The binder covers a largely hydrophobic face of a VRR-NUC domain-containing protein from Eubacteriales, a surface formed by several strands and the loops around them. It is a 70-residue minibinder that meets this face mainly through two helices. Nothing here comes from a measurement: every structure and every effect on binding is a computed prediction.

The target sequence, which may be one domain of the full protein, is: MTESDIQNQIRVALSPHGIVFRTNSGDFWQGEQVYSKEFKQPVLIHLRRICGLPKGFSDLLFCGFDGQAGFIEVKKPGGHIRKEQTDFLNLMRSYGYMSGIARSPEDALLIVQHKFI

The starting binder is: GRSFRLTDPQRRYAELVIFVALAFVKAVRELPASRESLFRLANIIQRGIDTGDPERARREVREELRRIRR

Structure prediction before any mutation:
């Protein structure tokens, strides 16, 4: 079971309780959209690399229908947790957000119900 | 305590993500929106997170909040 599969299971399990947003921690590209006669389709030109979310930013942002928000780092069972990930979760917890590591949908449910994992 | 080290562009993008999440929370708490309207807002927010364009994301979020308020 991949980490992506676990993320999808978590999104399904949390869906009755709120909305789950995916985050992207890497850089991404922006550019101007123009029509290319050569490729006969829209293309992006003048690309700029945009600095994405910092490493360690949690994979999932949960926003509950009860008005609570939380950050969830997703890992496979036994998966290694990087210091950047722990530092981010600790920082968010210090601001009062629900935050934790989930290796299963059950873990994620405990996090959003304000139970420590 | 420890601080989470960020570059200025990373900080601004992280602040955008938190801002749009708080906008959703406010919509839920202050506006009894339909489930359809909340999912529409969520799609706008996810798009904003994916693009990292703070001004566009904030404008689109504010526009949807006005529609929910009506």
């Amino acid at each position: 079971m991949t980490e992506s599969d676990i993320q999808n299971q978590i999104r399904v399990a949390l869906s009755p309780h709120g909305i789950v947003f995916r985050t992207n921690s890497g850089d991404f590209w922006q550019g101007e959209q123009v029509y290319s006669k050569e490729f006969k389709q829209p293309v992006l030109i003048h690309l700029r690399r945009i600095c994405g979310l910092p490493k360690g930013f949690s994979d999932l942002l949960f926003c509950g229908f009860d008005g609570q928000a939380g950050f969830i780092e997703v890992k496979k069972p036994g998966g290694h947790i990087r210091k950047e990930q722990t530092d981010f979760l600790n920082l968010m917890r210090s601001y009062g957000y629900m935050s934790g590591i989930a290796r299963s949908p059950e873990d994620a449910l405990l996090i959003v119900q304000h139970k420590f994992i | 305590g420890r601080s989470f080290r960020l570059t200025d562009p990373q900080r601004r993008y992280a602040e955008l993500v938190i801002f749009v999440a708080l906008a959703f929370v406010k919509a839920v708490r202050e506006l009894p929106a339909s489930r359809e309207s909340l999912f529409r807002l969520a799609n706008i927010i996810q798009r904003g997170i994916d693009t990292g364009d703070p001004e566009r994301a904030r404008r689109e979020v504010r526009e949807e909040l006005r529609r929910i308020r009506r």

At the outset, the binder's first helix runs from the target's Cys51 to Phe57 loop, across its Leu61, to its Phe65 and Gly67. The second helix lies over the target's Ile19, Phe21 and Arg22. All substitutions are in the binder, and each trial is built on the best design so far.

Trial 1 is Gln46Met, and judged against the starting design, its predicted hold on the target is far looser. Gln46, in the second helix, lies against the target's Phe21 and Arg22 and hydrogen bonds to that arginine's backbone. The variant cannot be placed reliably on the target. Methionine has a similar reach but no amide, so loss of the hydrogen bond is a plausible cause.

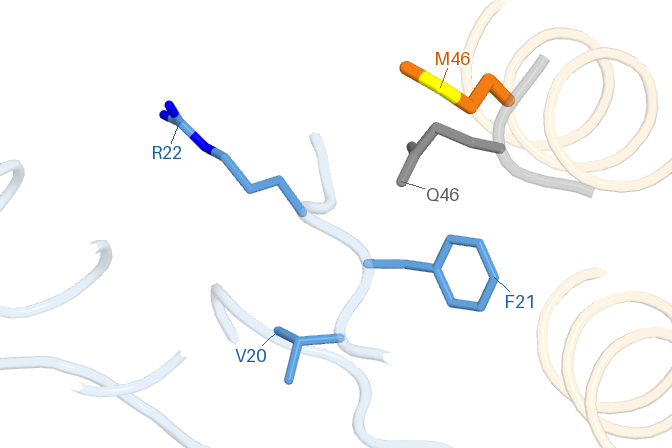
Gln46Met beside the target's Val20, Phe21 and Arg22, with the old side chain gray, the new one orange and target residues blue. Each close-up shows one of several predicted models, with close polar atoms joined by dashes; the discussion ignores those that don't recur across predictions.

In trial 2, swap in Gln46Glu and the binder is predicted to end up much weaker, again with no dependable bound structure. Glutamate keeps glutamine's shape and might seem suited to the target's nearby Arg22, but it cannot donate a hydrogen bond to a backbone carbonyl. Together, the two trials suggest that this site needs the amide itself.

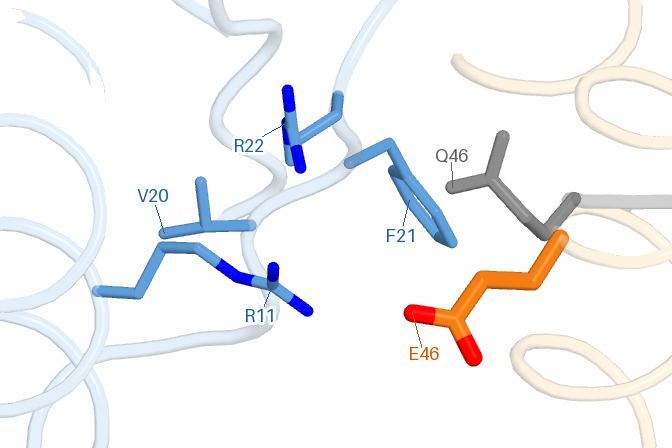
Gln46Glu with the target's Arg11, Val20, Phe21 and Arg22.

In trial 3, the Val17Leu variant binds less favorably in the modelled complex than the starting design. Val17, midway along the first helix, rests on the target's Leu53 and Phe57. Leucine is also hydrophobic but reaches farther and may crowd the spot, although its placement is too uncertain to show this.

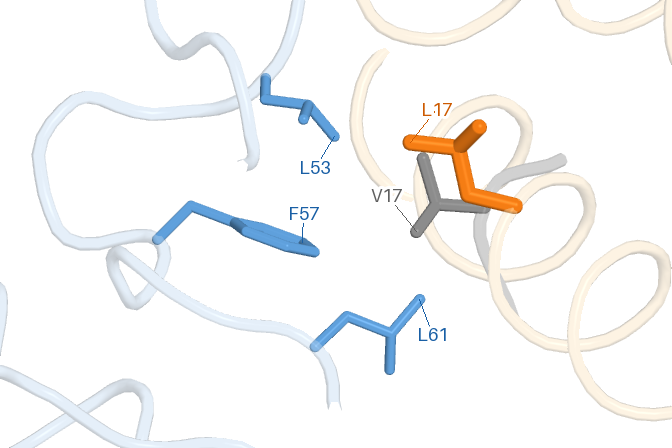
Val17Leu with the target's Leu53, Phe57 and Leu61.

Trial 4 combines Phe24Val and Ile45Tyr, which are predicted to leave the binder far less able to bind. Phe24, in the first helix, spans the target's Ile19, Cys63 and Phe65, while Ile45, in the second, sits on the target's Phe21. One hydrophobic side chain shrinks and the other grows. No trustworthy complex emerges, and either change could be responsible.

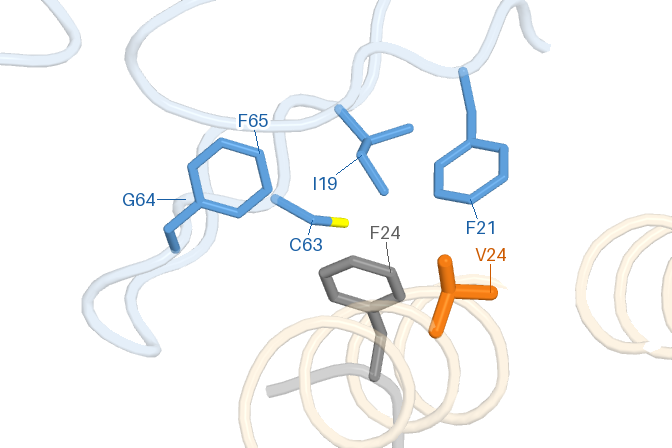
Phe24Val with the target's Ile19, Phe21, Cys63 and Phe65.

In trial 5, Tyr13Phe with Asp50Asn is predicted to reduce affinity relative to the starting design. Tyr13, in the first helix, lies along the target's Gly52 and Leu53, and Asp50, in the second, only grazes the target's Arg22, Asn24 and Phe28. The pair removes a hydroxyl and a negative charge, but the binding mode is unresolved and their effects cannot be separated.

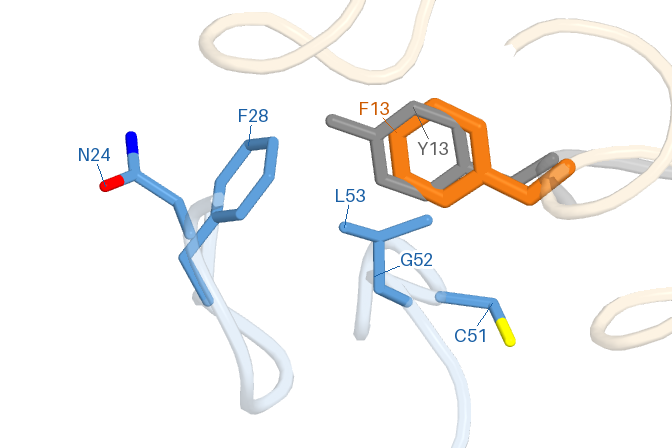
Tyr13Phe with the target's Asn24, Phe28, Gly52 and Leu53.

For the binder carrying Val25Ser and Phe39Tyr in trial 6, the computed association with the target is favored over that of the starting design. Like valine, Ser25 touches the target's Gly67, but it also hydrogen bonds to the exposed backbone there. Tyr39 keeps the contact phenylalanine had with the target's Ile19.

Elsewhere, the binder's Arg29 moves its hydrogen bond from the backbone of the target's Gly67 to that of Asp66. The binder's Val17 gains the target's Phe71, and its Thr51 loses a hydrogen bond to the target's Gln30. The serine bond is an appealing explanation, but neither substitution is tested alone. Both are carried forward.

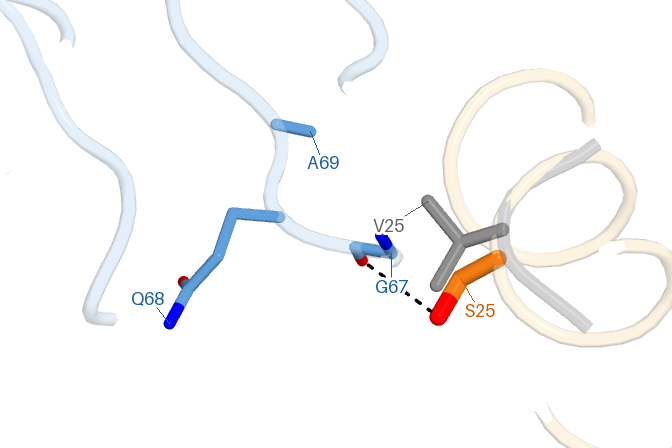
Val25Ser with the target's Gly67, Gln68 and Ala69.

Trial 7 is Pro9Glu, and its predicted hold on the target is looser than that of the best design so far. Early in the first helix, glutamate touches the target's Cys51 just as proline does. Farther away, the binder's Ala14 gains the target's Phe57, but the newly acquired contacts with the target's Phe71 and Asp66 disappear. Losing proline's rigidity or adding a negative charge may shift the helix; the local contact explains little.

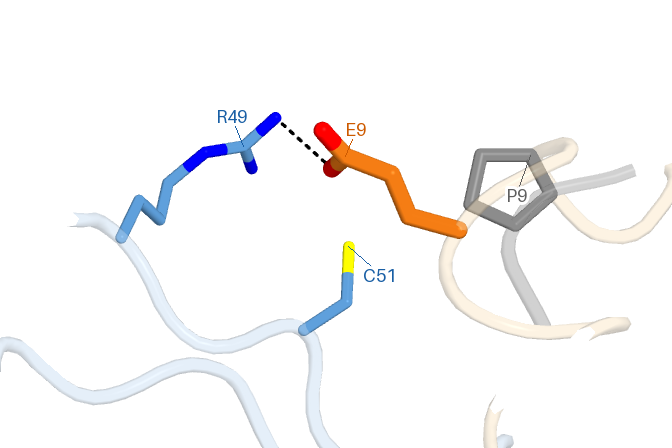
Pro9Glu with the target's Arg49 and Cys51.

Swap in Leu6Met and Ile45Pro, as trial 8 does, and the result is expected to be a far weaker binder. Leu6, in the loop before the first helix, rests on the target's Pro54, and Ile45 covers the target's Phe21. The variant has no well-defined position on the target. Proline inside a helix breaks backbone hydrogen bonding, making it the likelier culprit, though the methionine cannot be cleared.

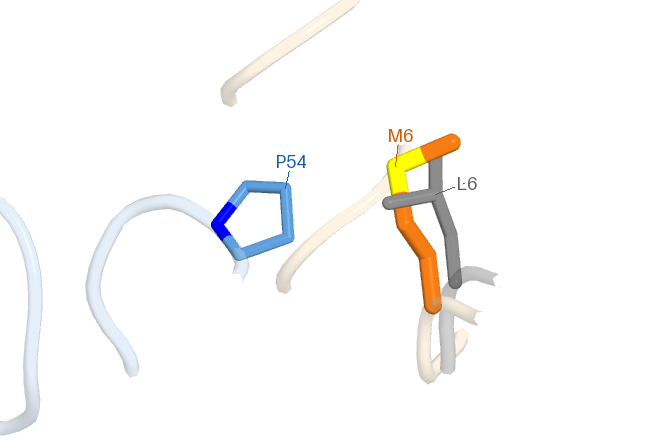
Leu6Met with the target's Pro54.

In trial 9, the modelled variant with Tyr13Val and Thr51Met binds less favorably than the best design so far. Val13 keeps the target's Leu53 but no longer reaches its Gly52, which the binder's Gln10 picks up. Thr51, in the second helix, brushes the target's Phe28 and Gln30, whereas Met51 finds no lasting partner. The binder's Arg29 also returns its hydrogen bond to the target's Gly67. Both changed sites lose some contact, so neither can take the blame alone.

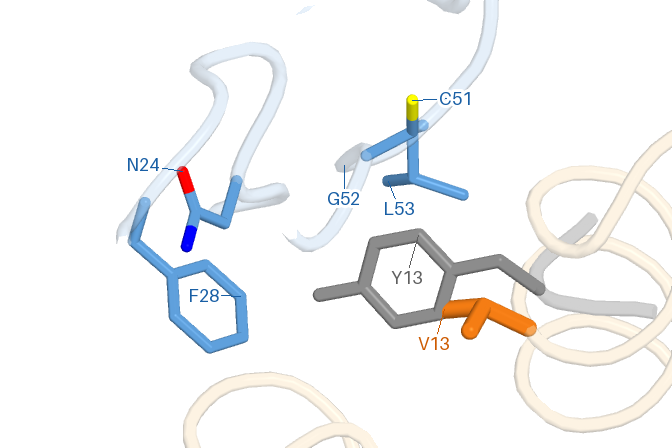
Tyr13Val with the target's Asn24, Phe28, Gly52 and Leu53.

Trial 10, Phe24Leu, is predicted to leave the binder much less able to bind. Leucine gives up the target's Ile19, Cys63 and Phe65 and leans on its Phe21 instead. The binder also loses the target's Phe71 and Asp66, and new contacts with the target's Phe57 and Tyr97 do not compensate. Hydrophobicity alone seems insufficient here: the patch probably needs a broad, flat ring to bridge it.

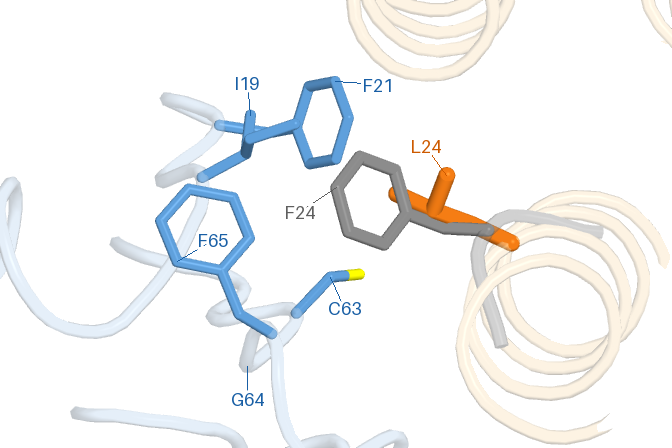
Phe24Leu with the target's Ile19, Phe21, Cys63 and Phe65.

In trial 11, Arg2Leu is predicted to enhance affinity compared with the best design so far. Arg2, in the binder's opening loop, has no persistent partner, whereas leucine settles against Asp87 and Leu91 on a target helix. A nonpolar side chain probably suits the target's Leu91 better than a charged one, extending the interface at its edge. Leu2 is carried forward.

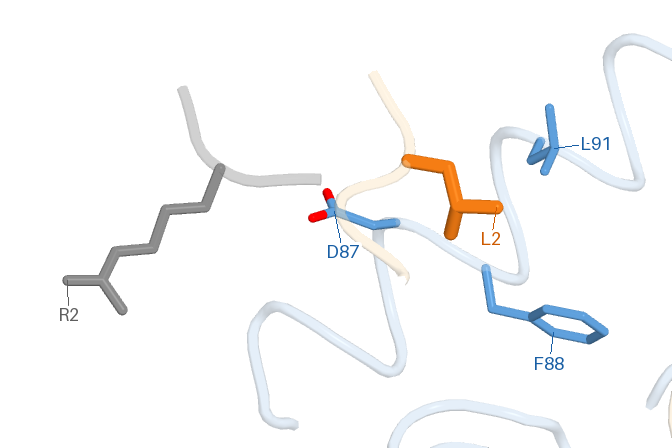
Arg2Leu with the target's Asp87, Phe88 and Leu91, the old binder overlaid on the new pose.

For the binder carrying Tyr13Trp and Asp53Ser in trial 12, predicted association is strongly disfavored relative to the best design so far. In that design, Tyr13 hydrogen bonds to the target's Asn24 and lies against its Asn24, Gly52 and Leu53. Tryptophan retains only Leu53 and bonds to the backbone of the target's Cys51, while the binder's Arg29 slips off the target's Gly67. The larger ring may fit poorly. The binder's loop position 53 has no regular target contact before or after, but could matter through the binder's fold.

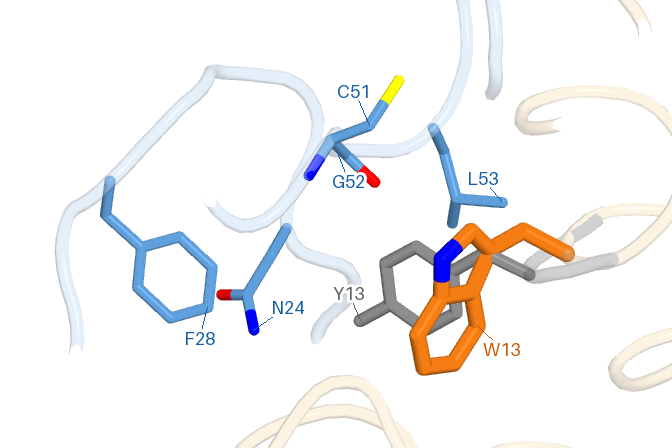
Tyr13Trp with the target's Asn24, Cys51, Gly52 and Leu53.

Trial 13 pairs Ala21Arg with Arg35Leu, and the predicted hold is far looser than that of the best design so far. Ala21, in the first helix, sits on the target's Leu61, and Arg35, in the second, lies against the target's Phe65. The variant's placement is unreliable. A long, charged side chain seems ill suited to the small hydrophobic site at position 21, although the loss of Arg35 may contribute.

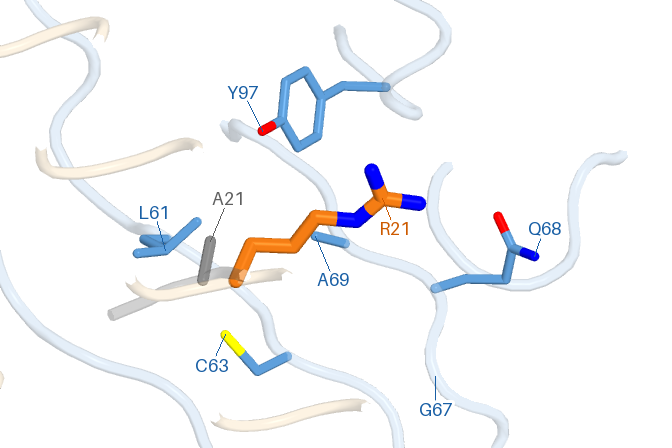
Ala21Arg with the target's Leu61, Cys63, Gly67 and Tyr97.

Trial 14 swaps Val17Leu into the updated design, and the binder ends up weaker in the prediction. Leucine keeps the target's Leu53 but trades its Phe57 for Thr23. The binder's Ala14 takes up the target's Phe57, while its Ala21 loses the target's Leu61. This suggests that the longer side chain props the helix away from the surface, which would also fit trial 3.

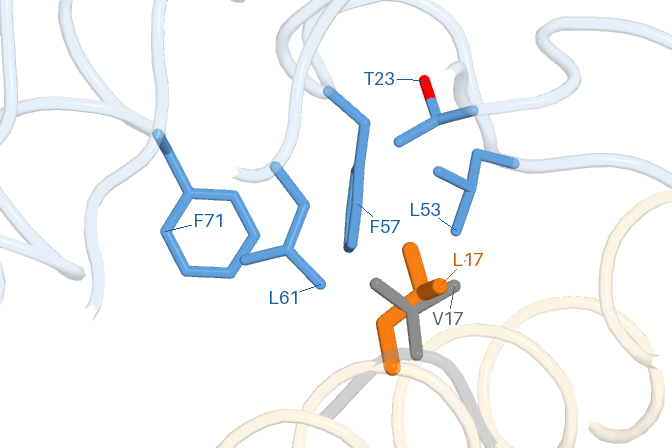
Val17Leu with the target's Thr23, Leu53, Phe57 and Leu61.

In trial 15, the modelled variant with Pro9Arg and Tyr13Gln binds far more favorably than the best design so far. Pro9 has no stable contact at this stage, and Arg9 just skims the target's Gly52. Gln13 keeps the target's Leu53 but gives up tyrosine's contacts with the target's Asn24 and Gly52.

The binder's Asp50 now hydrogen bonds to that Asn24, replacing a backbone bond from its Ile49, which gains the target's Thr23. The binder's Ala14 gains the target's Phe57, and its Leu2 lets go of the target's Asp87. Removing the ring may allow both helices to settle better, but the credit cannot be divided between the substitutions. Both are carried forward.

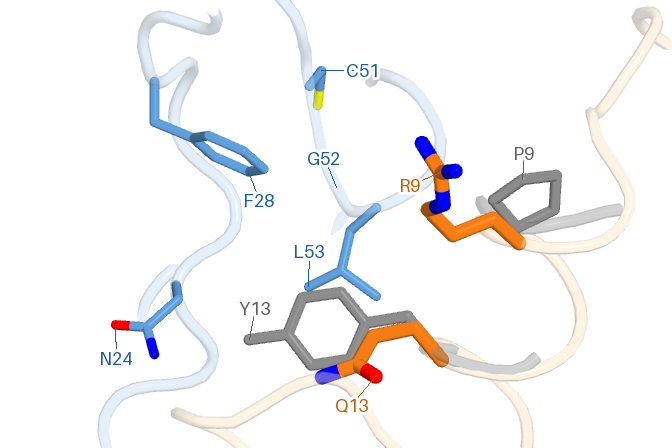
Tyr13Gln and Pro9Arg with the target's Asn24, Cys51, Gly52 and Leu53.

Trial 16 combines Phe24Val and Ile49Ser, which are expected to leave the binder far less able to bind. Both shorten a hydrophobic contact residue: Phe24 over the target's Ile19, Cys63 and Phe65, and Ile49, in the second helix, against the target's Thr23. No credible bound structure results. The outcome agrees with trial 10, though the serine's share is unknown.

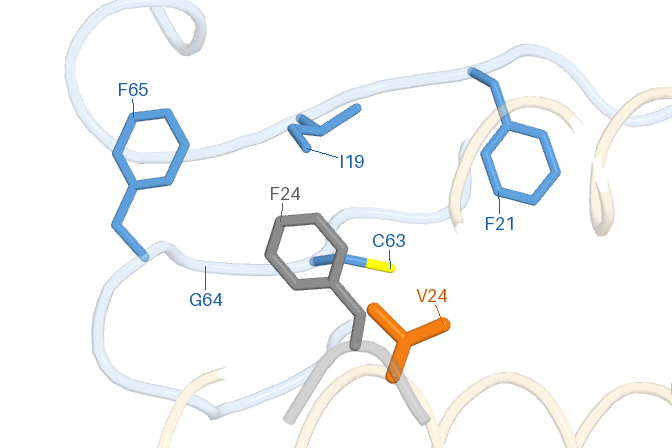
Phe24Val with the target's Ile19, Phe21, Cys63 and Phe65.

In trial 17, Arg35Trp with Leu38Thr is predicted to reduce affinity sharply compared with the best design so far. Both original residues press on the target's Phe65 from the second helix. Tryptophan may be too bulky, and threonine offers less nonpolar surface and is less at home in a helix. The complex is too uncertain to distinguish these possibilities.

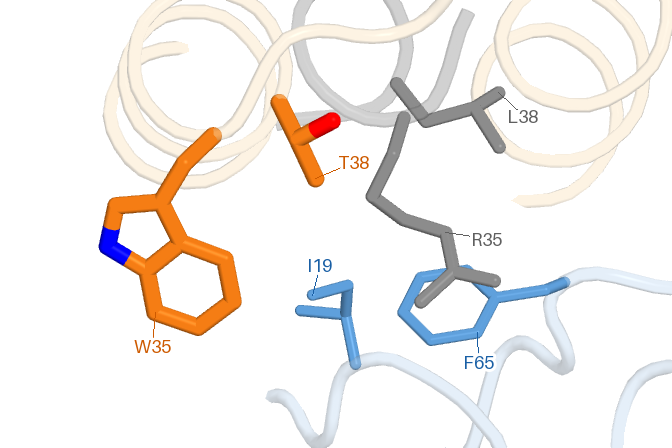
Leu38Thr and Arg35Trp with the target's Ile19 and Phe65.

For the binder carrying Val20Ile in trial 18, computed association is strongly disfavored relative to the best design so far. Val20, in the first helix, only grazes the target's Leu61. Isoleucine grazes the target's Phe21 as well, and the binder's Ile49 gains the target's Asn24. These contacts do not explain so large a drop; the extra carbon might disturb packing between the binder's helices.

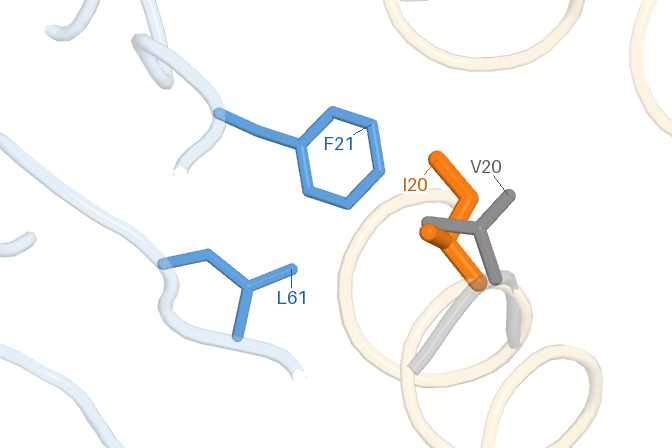
Val20Ile with the target's Phe21 and Leu61.

Trial 19 is Gln13Phe, and judged against the best design so far, its predicted hold is far looser. Phenylalanine touches the target's Leu53 as glutamine does, but the binder's Val17 and Ile18 both lose the target's Phe71. The rigid ring may tilt the first helix off that residue. With nothing else changed, this trial supports glutamine over phenylalanine here.

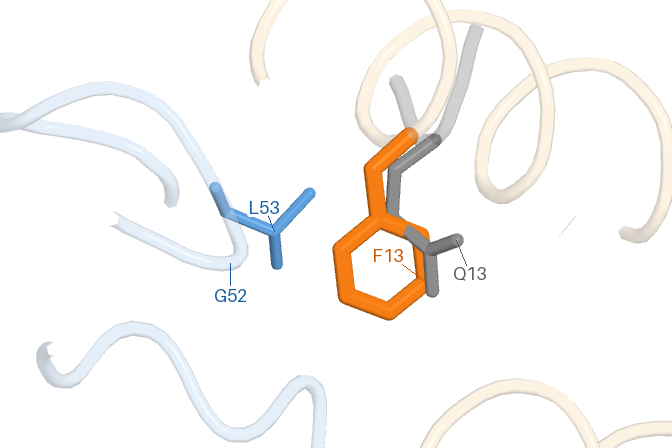
Gln13Phe with the target's Gly52 and Leu53.

The best design overall comes from trial 15 and carries Arg2Leu, Pro9Arg, Tyr13Gln, Val25Ser and Phe39Tyr. It is predicted to bind far better than the start, with a confidently modelled interface.

Its sequence is: GLSFRLTDRQRRQAELVIFVALAFSKAVRELPASRESLYRLANIIQRGIDTGDPERARREVREELRRIRR

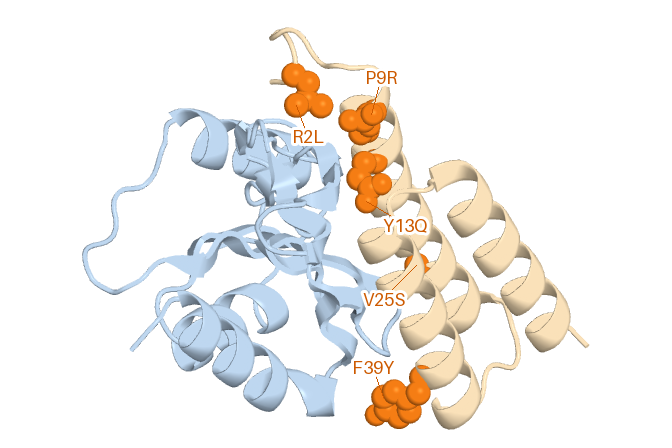
The final complex, with the target pale blue, the binder pale orange and side chains that differ from the start as orange spheres.

The predictions favor a closely fitted hydrophobic center. The binder's Phe24 supplies an aromatic ring across the target's Ile19, Cys63 and Phe65, supported by Val28, Arg35, Leu38 and Tyr39 around that phenylalanine. Compact binder residues, Ala14, Val17 and Ala21, lie over the target's Phe57, Phe71 and Leu61, while the binder's Ala42 and Ile45 cover the target's Phe21.

Around this center, the predictions favor well-placed polar groups. The clearest is the binder's Gln46 amide at the backbone of the target's Arg22. The binder's Ser25 and Arg29 bond to the backbone of the target's Gly67 and Asp66, and its Asp50 forms a salt bridge with the target's Arg22 and a hydrogen bond with its Asn24. Glutamine is favored at binder position 13, alongside Arg9. Leucine at binder position 2 helps when introduced, though it is not among the final design's main contacts.

The predictions argue against shrinking the binder's Phe24, replacing its Gln46 with methionine or glutamate, enlarging Val17 or Val20, and placing glutamate at position 9 or phenylalanine at position 13. Charged bulk at position 21 and proline within the second helix also look unwise, though both appear only in paired substitutions.